Designing a minibinder for an Acinetobacter HTH domain-containing protein

The target is an HTH domain-containing protein from Acinetobacter, possibly just one domain of it: MKDANDSKTSGTVLARGVETLLAIKSTPVATAKEVQRLVMPDCSIRTVQRYLTELEQLGLVRRHGSGTSGCRYYLDGKAKQLFGV

The starting design is a minibinder of 94 residues: SEKEIADEVFKILDKAANKGKKVARDGSEKALRKNIKKMEKALKKIRKFKKKYPNFDKIKVSPKYGLLGAVNFLKLMKDVLELKLEKLIKEAKQ

The site is mostly helical. Target Val13, Leu14, Ala15, Val18 and Leu21 form a nonpolar surface that continues through Leu58, Leu60, Leu82 and Phe83, while target Glu19, Glu54 and Lys78 supply charges. The binder meets it with helix 1, helix 3 and the loop leading into helix 3.

All structures and binding effects here are model predictions, and experiments might show something different. Each candidate is made from the best design so far and compared with it. Residues belong to the binder unless marked as the target's.

Phe73, in helix 3, rests against target Leu14, Gly17, Val18 and Leu21. What happens with glutamine in place of Phe73?

Prediction: The candidate underperforms the starting design by a wide margin in silico and has no reliable pose. A polar amide is probably a poor substitute for an aromatic ring on this nonpolar patch.

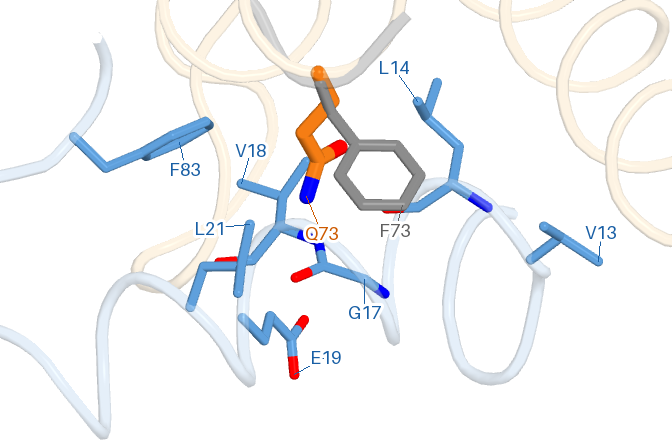
Glutamine (orange) in place of Phe73 (gray), laid onto the earlier design's pose, with target Leu14, Gly17, Val18 and Leu21 in blue. These views use one predicted model apiece and draw its polar contacts as dashes; only those that persist from model to model count as bonds in the text.

Asp14, in helix 1, touches target Thr12 and Leu14 and hydrogen bonds to the latter's backbone. How does methionine in place of Asp14 fare?

Prediction: It underperforms badly, and its position on the target is uncertain. Methionine likely cannot reproduce the carboxylate's hydrogen bond.

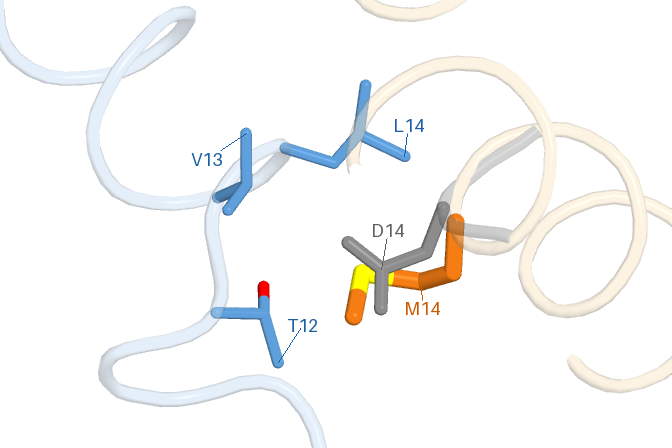
Methionine in place of Asp14, laid onto the earlier pose beside target Thr12, Val13 and Leu14.

Asn72, in helix 3, lies against target Leu82 and Phe83. What does glycine in place of Asn72 do?

Prediction: This candidate greatly underperforms, with no dependable placement. Glycine removes the contacting side chain and may also loosen the helix.

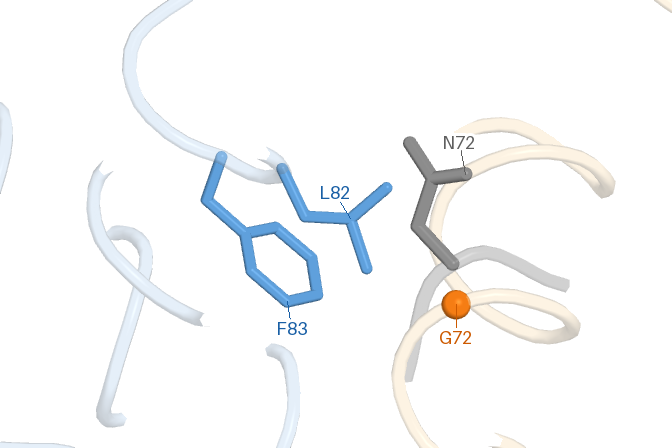
Glycine in place of Asn72, with target Leu82 and Phe83.

In helix 1, Phe10 covers target Thr9, Thr12, Leu14 and Ala15, and Asp14 makes its backbone hydrogen bond. In helix 3, Leu76 nestles among target Leu60, Lys78, Ala79, Leu82 and Phe83. What follows from tryptophan in place of Phe10, glutamate in place of Asp14 and lysine in place of Leu76?

Prediction: The combination underperforms severely and yields no trustworthy complex. A charge in Leu76's largely nonpolar surroundings is a plausible cause, but any of the replacements could contribute.

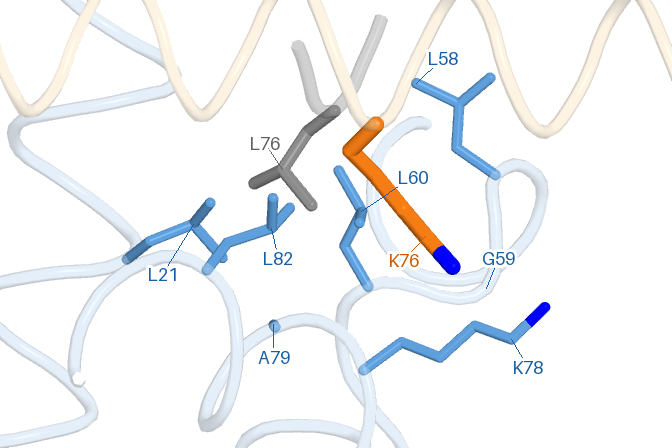
Lysine in place of Leu76, with target Leu60, Lys78, Ala79 and Leu82.

Asp14 sits against target Thr12 and the nonpolar target Leu14, whose backbone it bonds to. What about isoleucine in place of Asp14?

Prediction: It underperforms by a large margin, leaving the pose unresolved. Together with the methionine result, this suggests that nonpolar bulk cannot stand in for the polar contact.

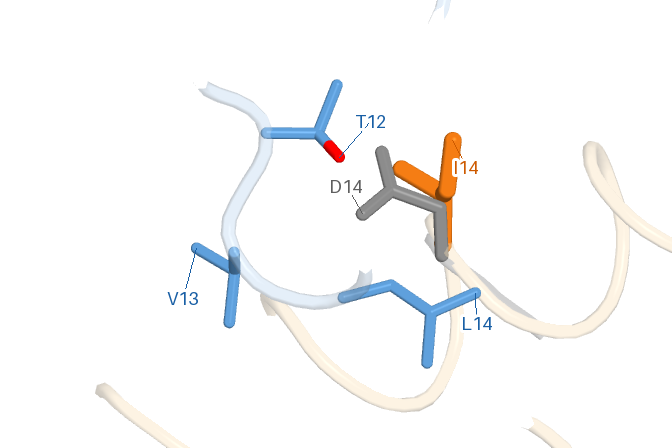
Isoleucine in place of Asp14, laid onto the earlier pose near target Thr12, Val13 and Leu14.

Tyr65 reaches from the loop to target Ala15, Val18 and Glu19. How does the design respond to isoleucine in place of Tyr65?

Prediction: It strongly underperforms in silico and cannot be placed with confidence. A shorter, branched side chain may be unable to span the surface that the ring covers.

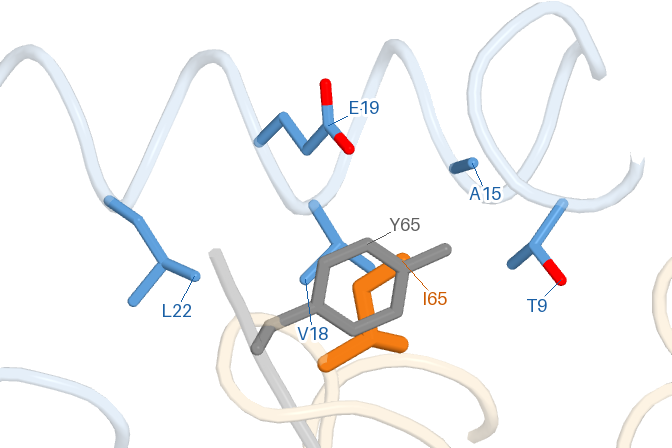
Isoleucine in place of Tyr65, with target Ala15, Val18 and Glu19.

In the loop, Val61 touches target Thr9, and Tyr65 meets target Ala15, Val18 and Glu19. Lys75, in helix 3, grazes target Leu82. What comes of threonine in place of Val61, leucine in place of Tyr65 and phenylalanine in place of Lys75?

Prediction: The candidate underperforms heavily, without a settled pose. Losing tyrosine may be enough to explain this, although the replacements are not tested separately.

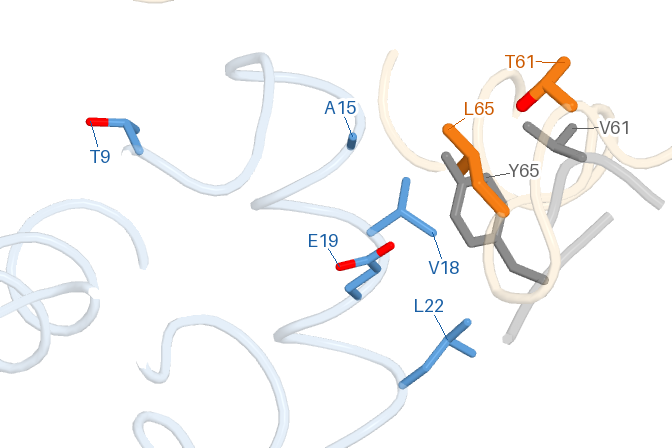
Leucine in place of Tyr65 and threonine in place of Val61, with target Thr9, Val18 and Glu19.

Tyr65 lies against target Glu19, Lys75 skims target Leu82, and Leu76 fills the space by target Leu60 and Phe83. What if there is aspartate in place of Tyr65 and alanine in place of both Lys75 and Leu76?

Prediction: This set greatly underperforms, and no reliable arrangement emerges. Aspartate might repel target Glu19, and Ala76 might leave a cavity, but their effects cannot be separated.

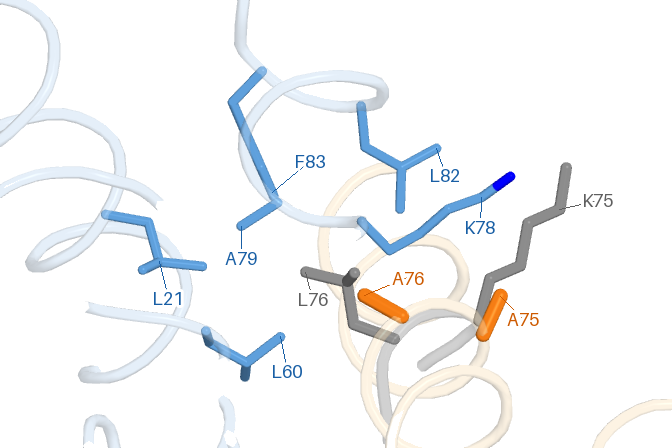
Alanine in place of Leu76 and of Lys75, with target Leu60, Lys78, Leu82 and Phe83.

Tyr65 and Phe73 both contact target Val18, while Leu76 meets target Leu60 and Phe83. How do isoleucine in place of Tyr65, valine in place of Phe73 and phenylalanine in place of Leu76 work together?

Prediction: They underperform by a wide margin, with the pose in doubt, so the starting design remains the best design so far. Ile65 is already very costly alone, so little can be learned about the other replacements.

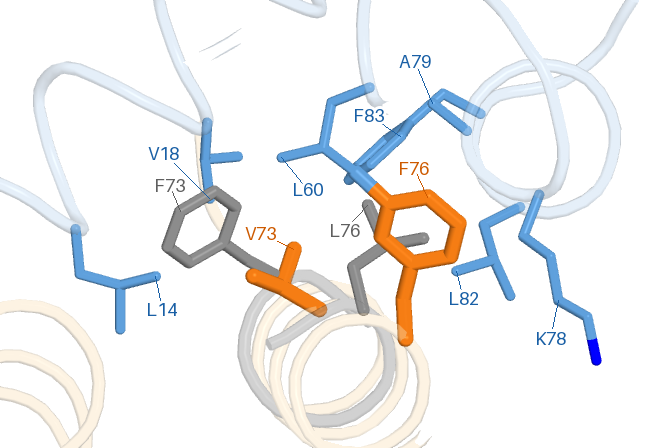
Phenylalanine in place of Leu76 and valine in place of Phe73, with target Leu14, Val18, Leu60 and Phe83.

Lys21, in helix 1, leans on target Val13. What is the effect of isoleucine in place of Lys21?

Prediction: The candidate outperforms the starting design in silico, and Ile21 is carried forward. It keeps the contact with target Val13 and adds target Leu58, nonpolar neighbors that probably suit isoleucine better than lysine. The gain comes even though Asp14 loses its backbone hydrogen bond and Asn18 loses touch with target Val13, so that bond may not be the whole story of Asp14.

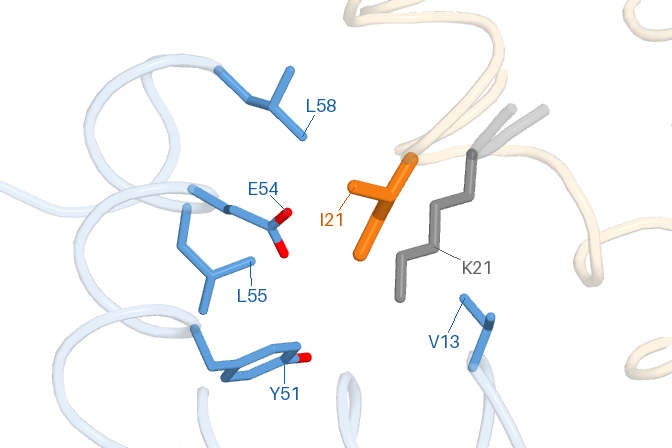
Isoleucine in place of Lys21, with target Val13, Glu54 and Leu58.

In helix 1, Ala17 brushes target Val13, and Arg25 forms a salt bridge with target Glu54. Phe73 still covers target Leu14, Gly17, Val18 and Leu21. What happens with glycine in place of Ala17, lysine in place of Arg25 and tryptophan in place of Phe73?

Prediction: Together they outperform the best design so far, and all three are kept. Gly17 remains in marginal contact, Lys25 keeps the salt bridge and also packs against target Glu54, and Trp73 meets the same residues as phenylalanine did. Asp14 regains its hydrogen bond, while Asn18 and Val61 pick up contacts with target Val13 and Thr9, respectively. The larger ring may fill the space over target Gly17 more completely, but no single replacement can take the credit.

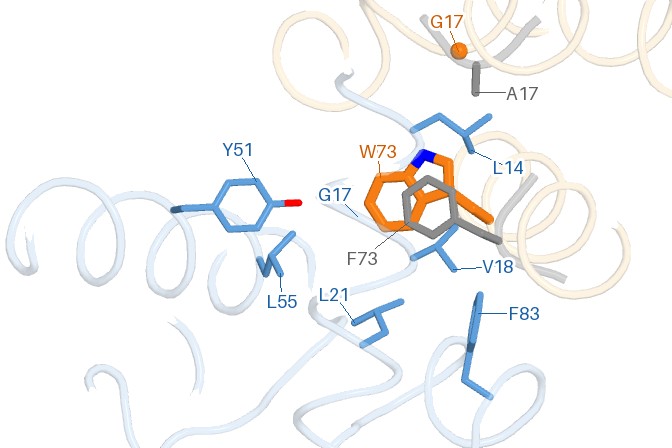
Tryptophan in place of Phe73 and glycine in place of Ala17, with target Leu14, Gly17, Val18 and Leu21.

Lys64, in the loop, packs against target Glu19, forms a salt bridge with it and hydrogen bonds to the backbone of target Leu38. How does arginine in place of Lys64 compare?

Prediction: It performs about the same and is not adopted. Arginine retains only the salt bridge, which suggests that the positive charge matters more than the other contacts.

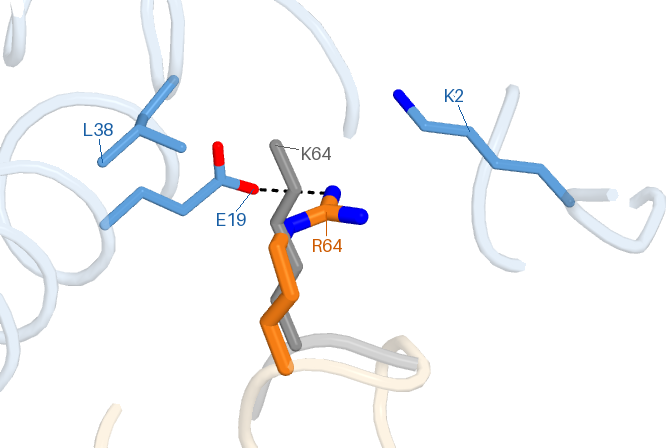
Arginine in place of Lys64, with target Glu19 and Leu38.

Tyr65 now lies across target Val18, Glu19 and Leu22. What does asparagine in place of Tyr65 do?

Prediction: The candidate underperforms. Asn65 still touches target Val18 and hydrogen bonds to target Glu19, but no longer reaches target Leu22. Lys64 also loses its salt bridge, and Leu76 its contact with target Phe83. The new hydrogen bond apparently does not repay the loss of the ring's broad packing.

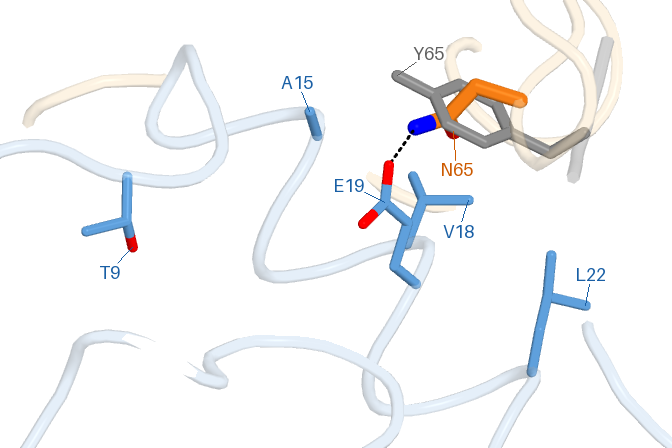
Asparagine in place of Tyr65, with target Val18, Glu19 and Leu22.

Val61 touches target Thr9 and hydrogen bonds through its own backbone to target Asn5. In helix 3, Leu76 occupies its pocket by target Leu60 and Phe83, and Lys84 has no lasting target contact. What follows from phenylalanine in place of Val61, tryptophan in place of Leu76 and glutamate in place of Lys84?

Prediction: The result underperforms severely, with no convincing placement. Either new ring could crowd the interface, though the cause is not isolated.

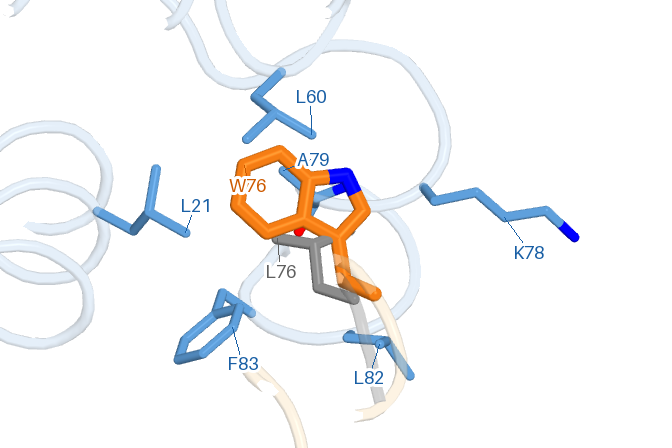
Tryptophan in place of Leu76, laid onto the earlier pose among target Leu60, Ala79, Leu82 and Phe83.

Phe10 packs against target Thr9, Thr12, Leu14 and Ala15. How does tryptophan in place of Phe10 fare on its own?

Prediction: It greatly underperforms in silico. Trp10 keeps only target Leu14 and Ala15. Although Ile21 gains target Tyr51, Val61 parts from target Thr9, and Lys64 loses both its packing and its salt bridge with target Glu19. The bulkier ring may push the neighboring loop away from the target.

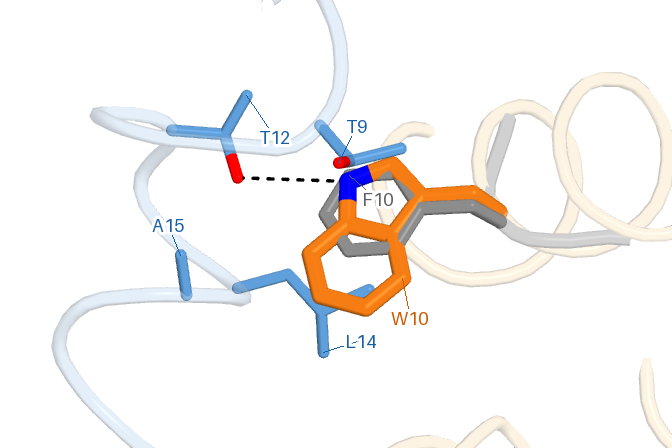
Tryptophan in place of Phe10, with target Thr9, Thr12, Leu14 and Ala15.

Pro63, in the loop, makes glancing contact with target Asp6. What about alanine in place of Pro63?

Prediction: Performance is essentially unchanged, and proline stays. Alanine touches target Asp6 just as lightly, so this side chain seems to contribute little.

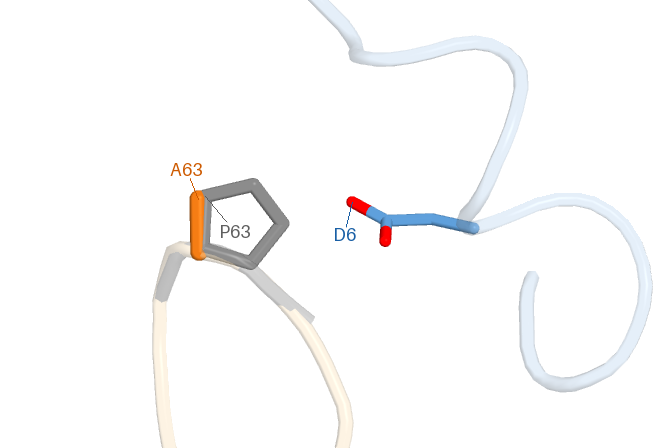
Alanine in place of Pro63, with target Asp6.

Phe10 covers target Thr9, Thr12, Leu14 and Ala15, Lys25 pairs with target Glu54, and Asp79 in helix 3 now only grazes target Lys78. What comes of leucine in place of Phe10, arginine in place of Lys25 and serine in place of Asp79?

Prediction: The candidate roughly matches the best design so far and is not kept. Leu10 only brushes target Leu14, Arg25 holds the salt bridge, and Ser79 stays marginal. Asp14 loses its packing and hydrogen bond with target Leu14, and Asn18 leaves target Val13, while Leu13 and Tyr65 gain contact with target Leu14. That repacking may compensate, but the contacts do not fully explain the tie.

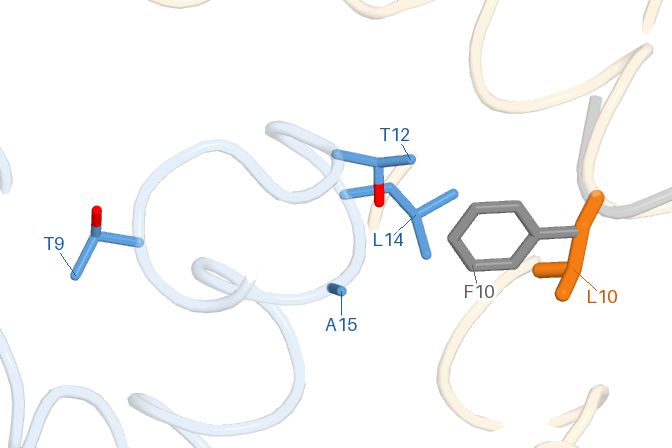
Leucine in place of Phe10, with target Thr9, Thr12, Leu14 and Ala15.

Lys75 just reaches target Leu82. How does the design respond to arginine in place of Lys75?

Prediction: The two designs come out about level, so lysine remains. Arginine's contact is equally faint, as might be expected at the rim of the interface. Leu76 loses touch with target Phe83 at no evident cost.

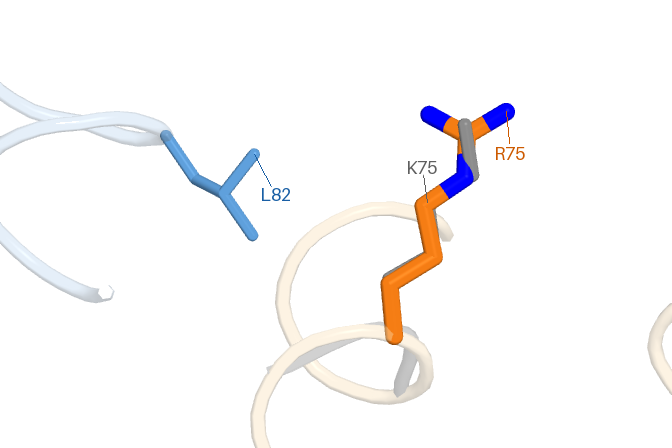
Arginine in place of Lys75, with target Leu82.

Along helix 3, Ala70 touches target Leu14, and Asn72 lies against target Leu82 and Phe83, hydrogen bonding to the former's backbone. Leu76 sits in its pocket by target Leu60. What happens with serine in place of Ala70, arginine in place of Asn72 and glycine in place of Leu76?

Prediction: This candidate underperforms by a large margin and lacks a reliable pose. An emptied pocket, a loosened helix or the loss of asparagine's fit could each play a part.

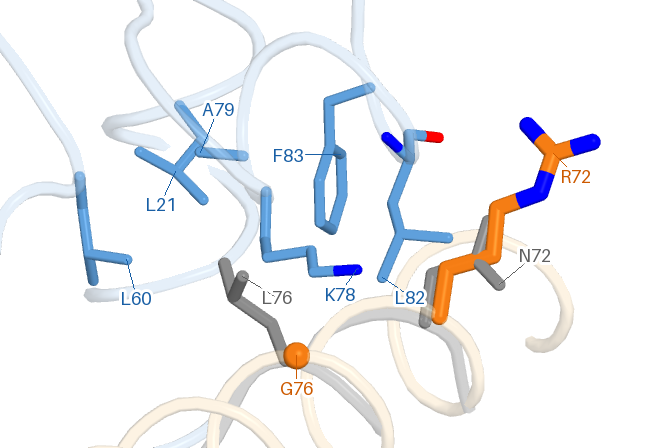
Glycine in place of Leu76 and arginine in place of Asn72, laid onto the earlier pose with target Leu60, Leu82 and Phe83.

The overall best design carries glycine in place of Ala17, isoleucine in place of Lys21, lysine in place of Arg25 and tryptophan in place of Phe73. It far outperforms the starting design in silico, and its interface is predicted with confidence.

Its sequence is: SEKEIADEVFKILDKAGNKGIKVAKDGSEKALRKNIKKMEKALKKIRKFKKKYPNFDKIKVSPKYGLLGAVNWLKLMKDVLELKLEKLIKEAKQ

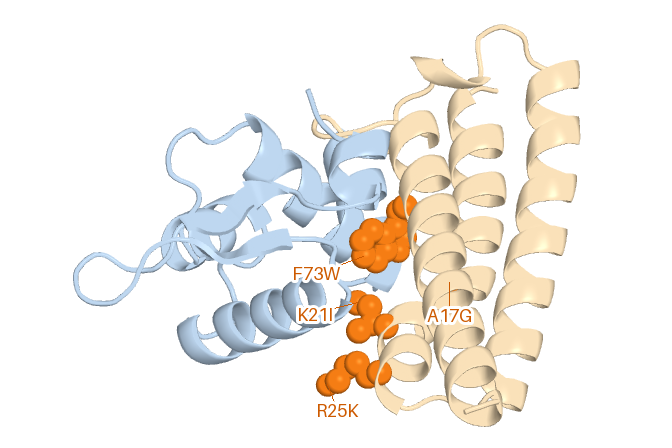
The whole final complex, with the target in pale blue, the binder in pale orange and the side chains that differ from the start as orange spheres.

For this target, the predictions favor a closely fitted nonpolar core. They support a large aromatic residue at binder position 73 over target Leu14, Gly17, Val18 and Leu21, and isoleucine at 21 near target Leu58. Tyrosine at 65 does better than every alternative tried. Leucine is the safest choice at 76, although it is only ever replaced alongside other residues. Phenylalanine suits position 10, where leucine is tolerated in one combination.

Around that core, the predictions favor aspartate at 14 and asparagine at 72, short polar side chains able to bond to the target's backbone, along with positive charges at 25 and 64 facing target Glu54 and Glu19. Positions 63 and 75 accept the modest replacements tried there singly. The predictions argue against glutamine at 73, nonpolar residues at 14, glycine at 72, giving up the ring at 65, and tryptophan at 10.